The target is an HTH araC/xylS-type domain-containing protein from Pseudomonadota.

Target sequence: MAKRLVVFTQRTGGQSQFSPFLLPQAEATSTVARVQQHVQDRLQADLSIAELARAVNMSPRNFARVFVREAGVTPAEFVEGARMDAARGMLERSAAPLKTVAYACGFRDAQHMRSVFNRRLGLTPQQFRLNFSTVPL

Starting minibinder sequence: DDDDERVRRFERAMEELARELLRRNIPPPRAFLRFERVLEEFGGDPDPYREVFSRILSDYIEEFRRRQQQQ

This is the structural model for those sequences.
């Protein structure tokens, strides 16, 4: 399962190399596509609902409703998934300190990253690294 | 020895890329993907390169953070 989760809309790969950008988003102006484009290079920025709605020129309430209808997840869940995908890659490939990974991927701190990993995977980032690192012990 | 020289070549390639990406203000998640491509060019096996890769990635993230905080 090539779910490096790669980044937002399933499939895989780096952010700028996503073939899914063209297939599921036949209309480049869809709300999900616009959010994905805004988020992909801004994981460390403020990606609150208010900021995302502003970025796509919608009121926050309308934005949230339209986004859930199109994406099947809330905007917050979408951003959280993107951040976690980036963190998983760094944890698998490096020994970078957990606080450094959390900063790089836009988590508030290492504790916030731990909460997200526990909720989504049932593992801490340390446990994830021990189980899924591509580098042997 | 040949293994040591391969690691030094990897380190130089990573350092050159890191300097270029910092000049271009590339955010760490995207820079990480570029660093992974260098690892793939050296065979994809992380074992011989793990410490160098981890150090250069960590240094990149810290320097990127420093630049964002200043301006």
């Amino acid at each position: 399962m090539a779910k490096r989760l790669v980044v937002f809309t399933q499939r895989t790969g780096g952010q700028s190399q996503f073939s899914p950008f063209l297939l599921p988003q036949a209309e480049a102006t869809s709300t999900v596509a616009r959010v994905q484009q805004h988020v992909q290079d801004r994981l460390q920025a403020d990606l609150s609902i208010a900021e995302l709605a502003r970025a796509v020129n919608m009121s926050p309430r309308n934005f949230a409703r339209v986004f859930v209808r199109e994406a099947g997840v809330t905007p917050a869940e979408f951003v959280e998934g993107a951040r976690m995908d980036a963190a998983r890659g760094m944890l698998e490939r490096s020994a970078a300190p957990l606080k450094t990974v959390a900063y790089a991927c836009g988590f508030r701190d290492a504790q916030h990253m731990r909460s997200v990993f526990n909720r989504r995977l049932g593992l801490t980032p340390q446990q994830f690294r021990l189980n899924f690192s591509t580098v042997p012990l | 020895d040949d293994d040591d020289e391969r690691v030094r070549r990897f380190e130089r390639a990573m350092e050159e890329l890191a300097r270029e990406l910092l000049r271009r203000n590339i955010p760490p998640p995207r820079a990480f993907l570029r660093f992974e491509r260098v690892l793939e060019e050296f065979g994809g096996d992380p074992d011989p390169y793990r410490e160098v890769f981890s150090r250069i990635l960590s240094d990149y993230i810290e320097e990127f953070r420093r630049r964002q905080q200043q301006q």

All structures and binding effects described here are model predictions, not experimental measurements.

## Mutant 1: F32E and S54W

In the starting binder, Phe32 on helix 2 rests against the target's Gly89, Met90 and Arg93, while Ser54 on helix 3 meets target Ser94 and Ala95 and hydrogen-bonds to the Ala95 backbone. Carrying F32E and S54W, the binder is predicted to attach less firmly, so the starting sequence remains the working design.

The mutant cannot be placed reliably on the target. Glutamate may be costly to bury beside target Met90, and tryptophan may not fit where serine did, but their effects cannot be separated.

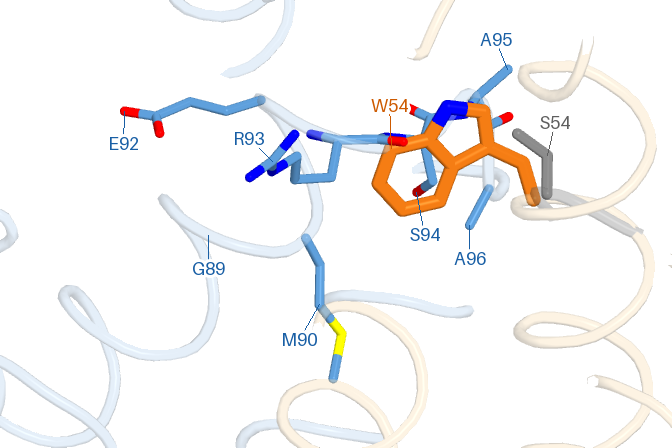
S54W laid onto the earlier pose near target Arg93, Ser94 and Ala95, with the old side chain gray, the new one orange and target residues blue. Here and below, any dashes link polar atoms that lie close in one sampled model; the description keeps to bonds found in a majority of the models.

## Mutant 2: D45E

Asp45, in the loop between binder helices 2 and 3, has no consistent contact with the target. When D45E is introduced, predicted binding improves, and this mutant becomes the working design.

Glu45 finds no steady partner either, but binder Glu40 gains a salt bridge to target Arg93. The benefit may therefore be indirect, through an adjustment around the loop.

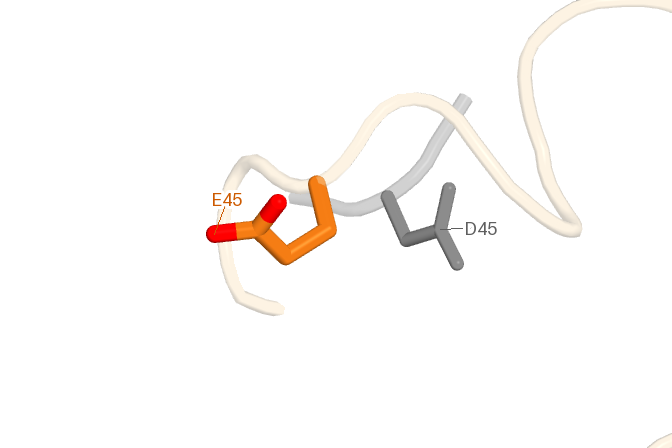
D45E on the binder, with no target residue near enough to be drawn.

## Mutant 3: L39R

Leu39 on binder helix 2 only grazes target Arg93. As I read the prediction, L39R makes no real difference to binding, and it is not kept.

Arg39 hydrogen-bonds to the backbone of target Arg93, and binder Glu36 settles against that residue, but the salt bridge from binder Glu40 disappears. The gains and the loss plausibly cancel.

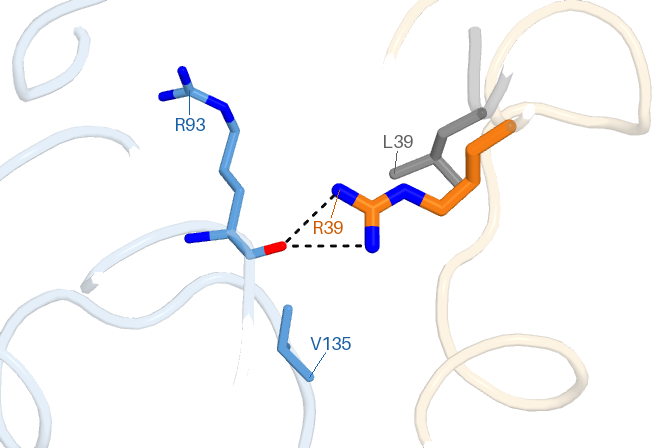
L39R with target Arg93 and Val135.

## Mutant 4: L39N and I61R

Binder Leu39 lightly touches target Arg93, whereas Ile61 on helix 3 nestles against target Thr100, Tyr103 and Ala104. Compared with the working design, L39N with I61R is computed to bind far worse, and both are dropped.

No dependable binding arrangement emerges. Forcing a charged arginine into a largely nonpolar contact is a likely cause, although the asparagine may contribute.

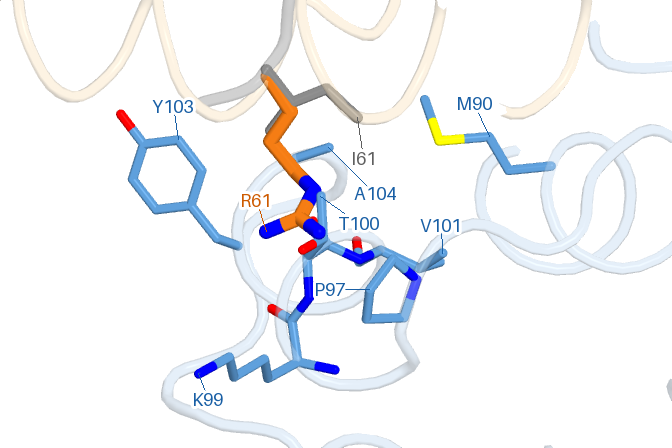
I61R laid onto the earlier pose, among target Met90, Thr100, Tyr103 and Ala104.

## Mutant 5: L33F and L57K

Both binder leucines make only faint contact, Leu33 on helix 2 with target Gly14, and Leu57 on helix 3 with target Met90 and Ser94. The modelled complex bearing L33F and L57K is likely much looser, so the working design stands.

The binder's position becomes uncertain. Leucines that scarcely reach the target may still hold the binder's helices together, and either extra bulk or a new charge could disturb that packing.

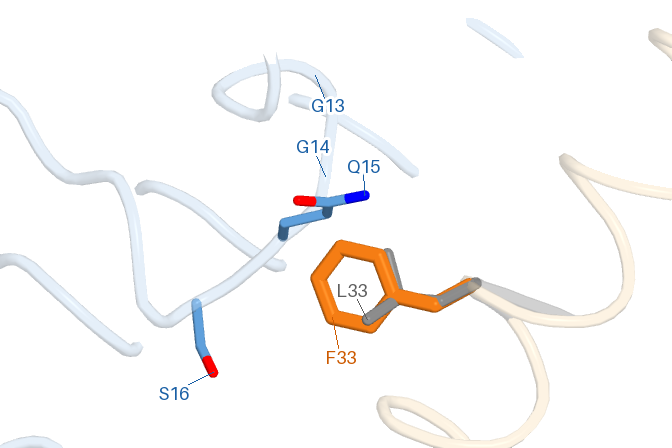
L33F laid onto the earlier pose, beside target Gly13, Gly14, Gln15 and Ser16.

## Mutant 6: F64L

Phe64, late in binder helix 3, brushes target Gln44 and Tyr103. If the binder acquires F64L, the complex is expected to be less stable, and phenylalanine stays.

Leu64 keeps only the light touch on Tyr103, and a new hydrogen bond from binder Gln68 to that tyrosine does not compensate. The shorter, branched leucine may cover this edge of the site less well.

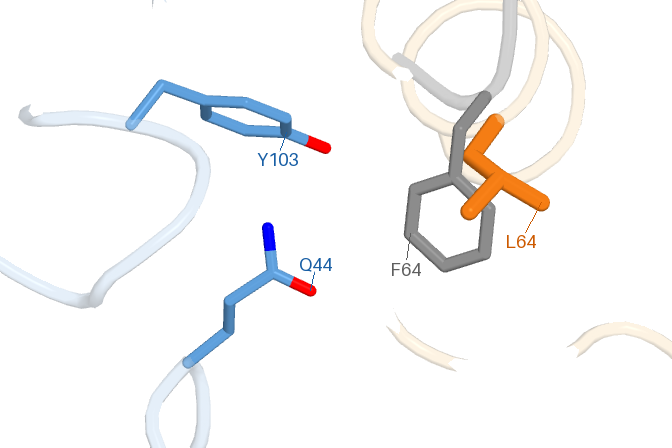
F64L with target Gln44 and Tyr103.

## Mutant 7: R65Q

Arg65 on binder helix 3 lies against target Tyr103. Carrying R65Q, the binder is predicted to attach far less firmly, and the working design is unchanged.

The mutant has no well-defined placement. Arginine's long chain and flat, charged tip suit an aromatic ring, and this version of the binder may depend on that support.

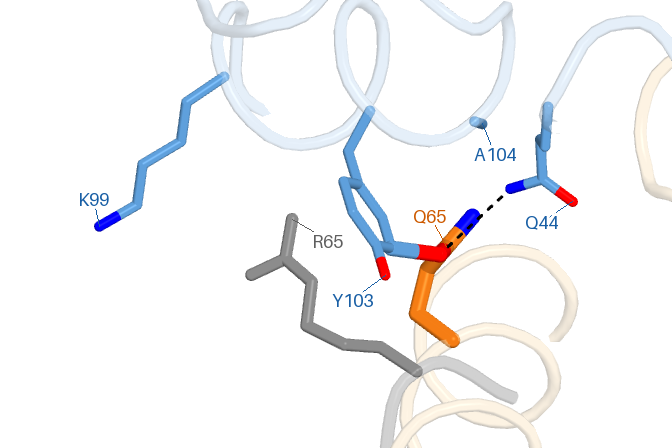
R65Q near target Gln44, Lys99, Tyr103 and Ala104.

## Mutant 8: L57S

Binder Leu57, just within reach of target Met90 and Ser94, now changes alone. When L57S enters the working design, predicted binding is greatly weakened, so leucine is retained.

No trustworthy arrangement is found, and the leucine's sparse target contacts do not explain so large a loss. A hydrophobic side chain here probably supports the binding face, which would also fit the result with L57K in mutant 5.

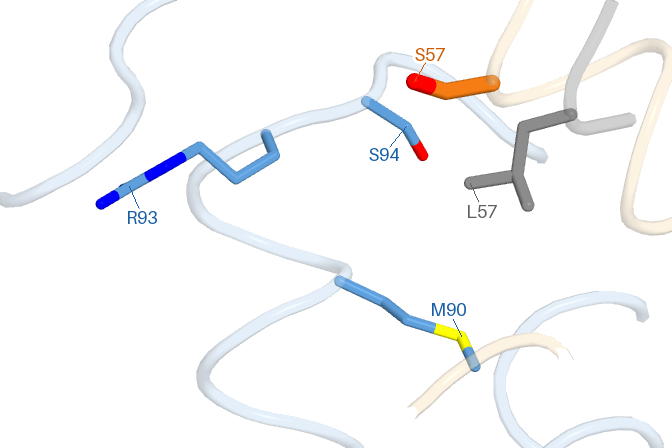
L57S with target Met90, Arg93 and Ser94.

## Mutant 9: E36A and S54F

Glu36 on binder helix 2 forms a salt bridge with target Arg93, and binder Ser54 fits against target Ser94 and Ala95, bonding to the latter's backbone. I read E36A with S54F as a large predicted loss for binding, and neither is adopted.

The binder cannot be positioned with confidence. Alanine cannot form the salt bridge, and phenylalanine brings bulk without a hydroxyl. Both mutants with a large aromatic residue at position 54 lose ground, which suggests crowding, though neither isolates it.

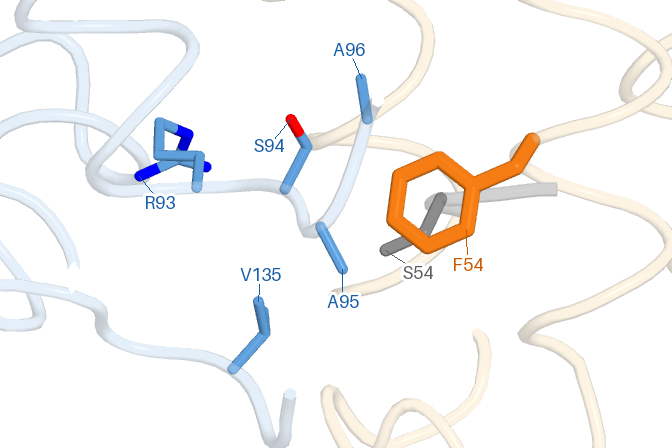
S54F near target Arg93, Ser94, Ala95 and Val135.

## Mutant 10: P29V and R65Q

Pro29, near the start of binder helix 2, contacts target Leu43 and Ala104, while binder Arg65 leans on target Tyr103. Against the working design, P29V with R65Q is computed to bind far better, and both replacements are carried forward.

Val29 keeps target Leu43 and trades Ala104 for Ala86 and Cys105, while Gln65 still lies against Tyr103. Only P29V distinguishes this binder from mutant 7, so valine accounts for the turnaround. Its branched side chain probably fills the nonpolar hollow well enough to make Arg65 dispensable. Whether glutamine adds anything alongside it is untested.

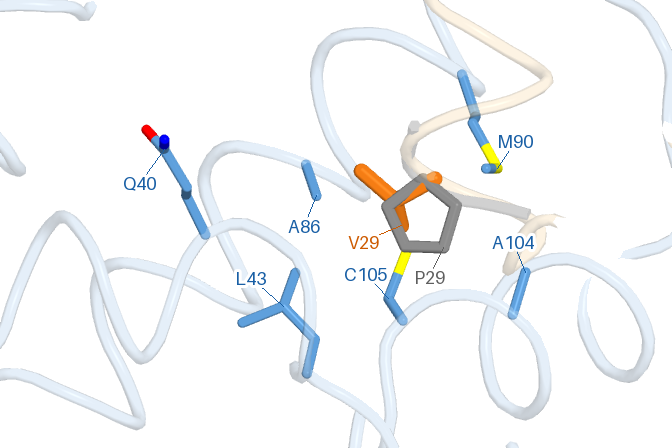
P29V among target Leu43, Ala86, Ala104 and Cys105.

## Mutant 11: P46D and S58R

Pro46 in the binder's loop has no lasting target contact at this stage, and Ser58 on helix 3 skims target Ala96, Pro97 and Thr100. The complex bearing P46D and S58R is predicted to be much looser, and the pair is discarded.

Asp46 gains no stable partner, while Arg58 rests on target Pro97. These contacts do not explain the loss. Arginine's size or charge, or an altered loop, could be responsible.

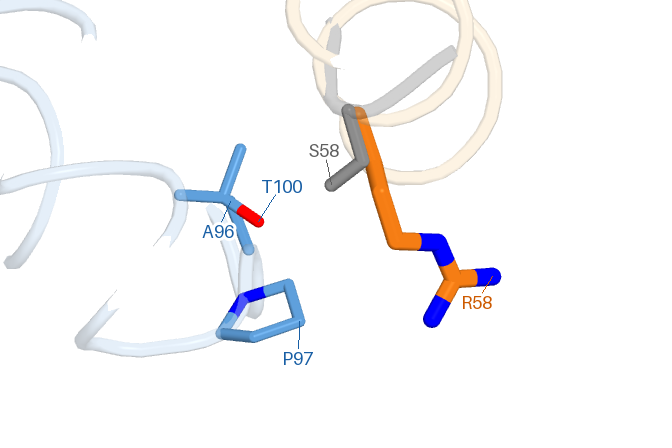
S58R with target Ala96, Pro97 and Thr100.

## Mutant 12: I61M

Binder Ile61 sits against Thr100, Tyr103 and Ala104 on a target helix. Assuming the binder acquires I61M, the modelled complex is far less stable, so isoleucine stays.

Met61 contacts target Met90, Val101 and Ala104, and the binder shifts. Its Arg50, Ser54 and Leu57 pick up contacts with target Thr134, Val135 and Ser94, respectively. However, binder Arg30 loses its salt bridge to target Asp41, and binder Pro28 and Phe53 leave target Gln44 and Ser94. Compact, branched isoleucine seems to set an alignment that the longer, flexible methionine does not preserve.

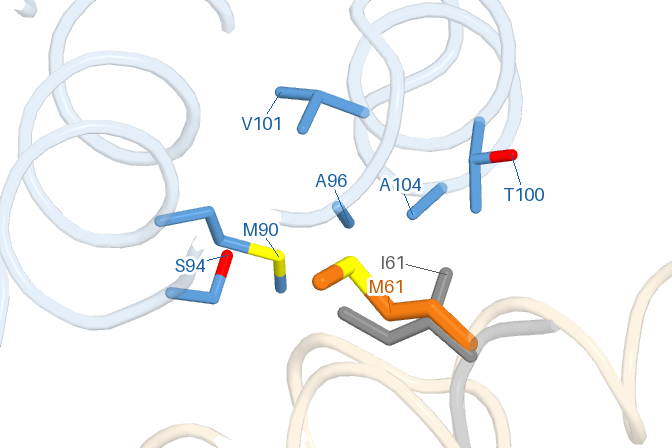
I61M with the old binder laid onto the new pose, near target Met90, Thr100, Val101 and Ala104.

## Mutant 13: S58T

Binder Ser58 makes only glancing contact with target Ala96, Pro97 and Thr100. Carrying S58T, the binder is expected to attach more firmly, and this becomes the working design.

Thr58 sits against target Pro97, probably because its extra methyl group closes a small gap beside the ring. Arginine reaches the same proline in mutant 11, so the advantage may lie in making that contact with a small, neutral side chain.

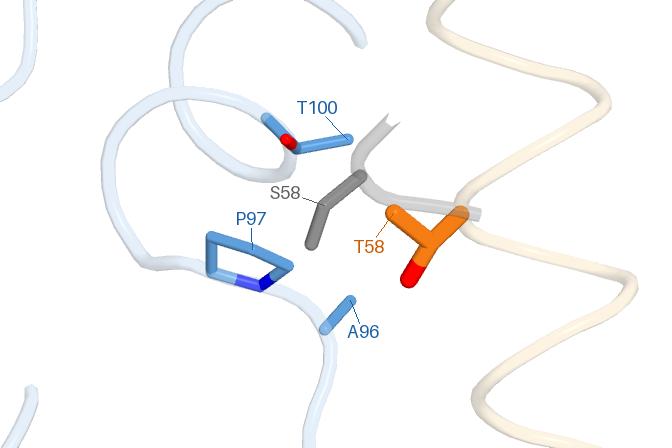
S58T beside target Ala96, Pro97 and Thr100.

## Mutant 14: L39R, P46S and R50A

Binder Leu39 now rests against target Arg93, and Pro46 has no regular partner. Arg50 on binder helix 3 touches target Ser94 and hydrogen-bonds to the backbones of Glu92 and Ser94, but lies near the target's similarly charged Arg129. When L39R, P46S and R50A are introduced together, predicted binding improves, and all three join the working design.

Arg39 bonds to the backbone of target Arg93 despite their like charges. Binder Ala50 and Asp47 meet target Pro136, which Ser46 just reaches. Binder Glu40 loses its salt bridge, and Ser54 its packing against target Ser94. Removing Arg50 may ease repulsion and make room for the target's tail, but no single replacement can be credited.

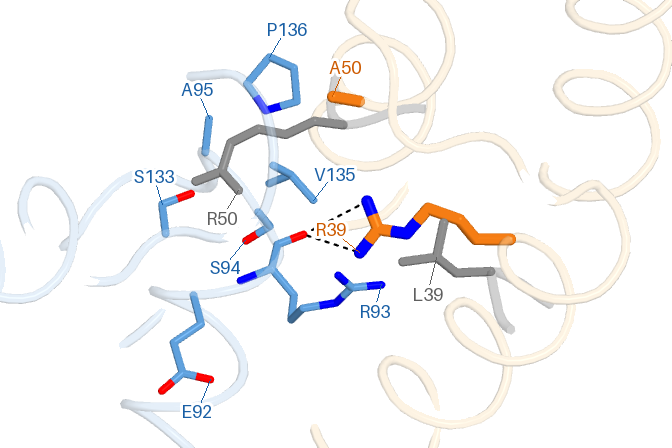
R50A and L39R with target Glu92, Arg93, Ser94, Val135 and Pro136.

## Mutant 15: F64M

Binder Phe64 by now lies against target Tyr103. To my eye, the prediction makes F64M a non-event for binding, and the working design keeps phenylalanine.

Met64 only brushes the tyrosine, while binder Gln68 gains both packing and a hydrogen bond there. That packing, not seen with F64L on an earlier design, may offset the missing ring.

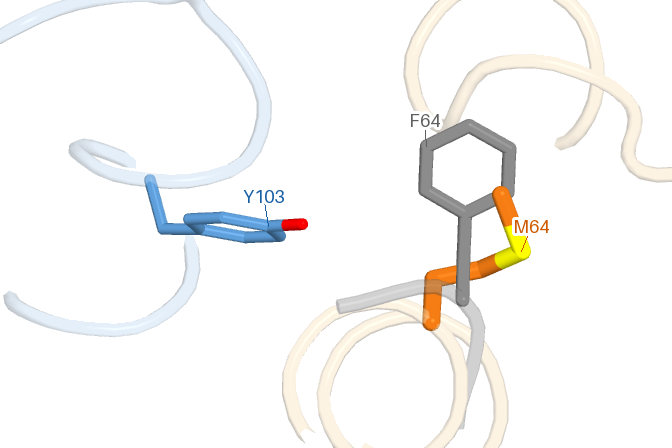
F64M beside target Tyr103.

## Mutant 16: R39L, E45D and A50R

These replacements restore three starting residues. Binder Arg39 bonds to the backbone of target Arg93, binder Glu45 now forms a salt bridge with that same arginine, and Ala50 contacts target Pro136. Relative to the working design, the trio is computed to bind worse and is not kept.

The binder shifts, with Leu39 grazing target Arg93 and Asp45 making no steady contact. Arg50 touches target Thr134 and bonds to its backbone, but approaches the positive Arg93. Binder Glu36 loses packing against Arg93, while binder Arg30 gains some against target Asp41. A poorer charge balance around Arg93 is a plausible shared cause.

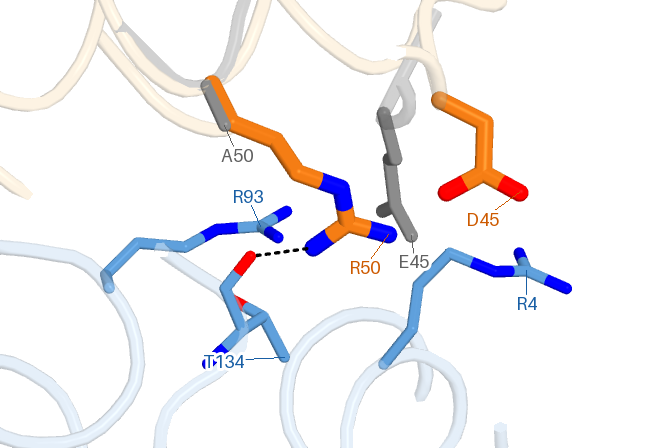
A50R and E45D with the old binder laid onto the new pose, near target Arg4, Arg93 and Thr134.

## Mutant 17: A50V

Binder Ala50 rests against Pro136 in the target's tail. The modelled complex bearing A50V is likely about as tight as before, so alanine stays.

Val50 reaches target Val135 as well as Pro136. The tail may be flexible enough to accommodate either small nonpolar residue without rewarding the extra contact.

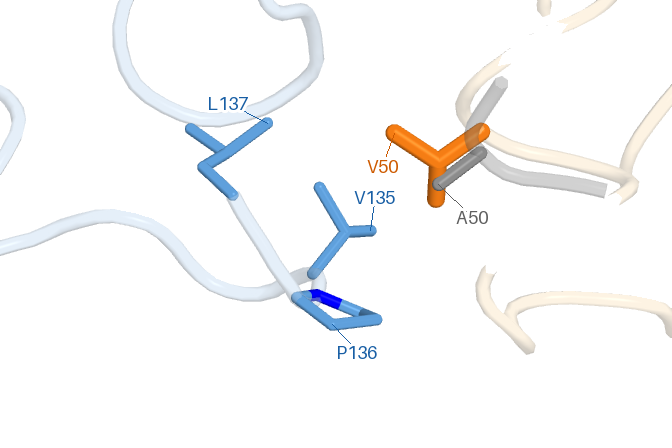
A50V with target Val135, Pro136 and Leu137.

## The resulting design and the target's preferences

The best design overall is mutant 14, which carries P29V, L39R, D45E, P46S, R50A, S58T and R65Q. It is predicted to bind far better than the starting binder, with a confidently modelled interface.

Final sequence: DDDDERVRRFERAMEELARELLRRNIPPVRAFLRFERVREEFGGESDPYAEVFSRILTDYIEEFQRRQQQQ

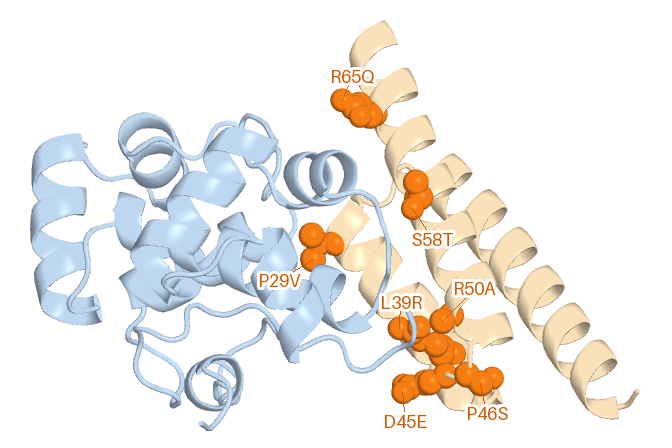
The whole final complex, with the target pale blue, the binder pale orange and side chains that differ from the start as orange spheres.

The predictions favor a closely fitted nonpolar center. On binder helix 2, Val29 meets target Ala86 and Cys105, and Phe32 covers target Gly89, Met90 and Arg93. On helix 3, Ile61 sits against target Met90, Thr100, Tyr103 and Ala104, Thr58 meets target Pro97, and Leu57 appears to give hydrophobic support. Beside target Tyr103, binder position 64 does about equally well with phenylalanine or methionine, while Gln65 is favored only in the company of Val29.

Around that center, they favor complementary charges and small side chains. Binder Arg30 pairs with target Asp41, and binder Glu36 and Glu45 pair with target Arg93, whose backbone accepts a hydrogen bond from binder Arg39. Serine at binder position 54 suits the backbone of target Ala95, and alanine or valine at position 50 suits target Pro136.

The clearest things to avoid in these predictions are serine at binder position 57, methionine at 61, leucine at 64, and glutamine at 65 while Pro29 remains. Charged residues at 32, 57, 58 or 61, large aromatics at 54, and the loss of Glu36 also look unfavorable, though that evidence comes only from combined replacements.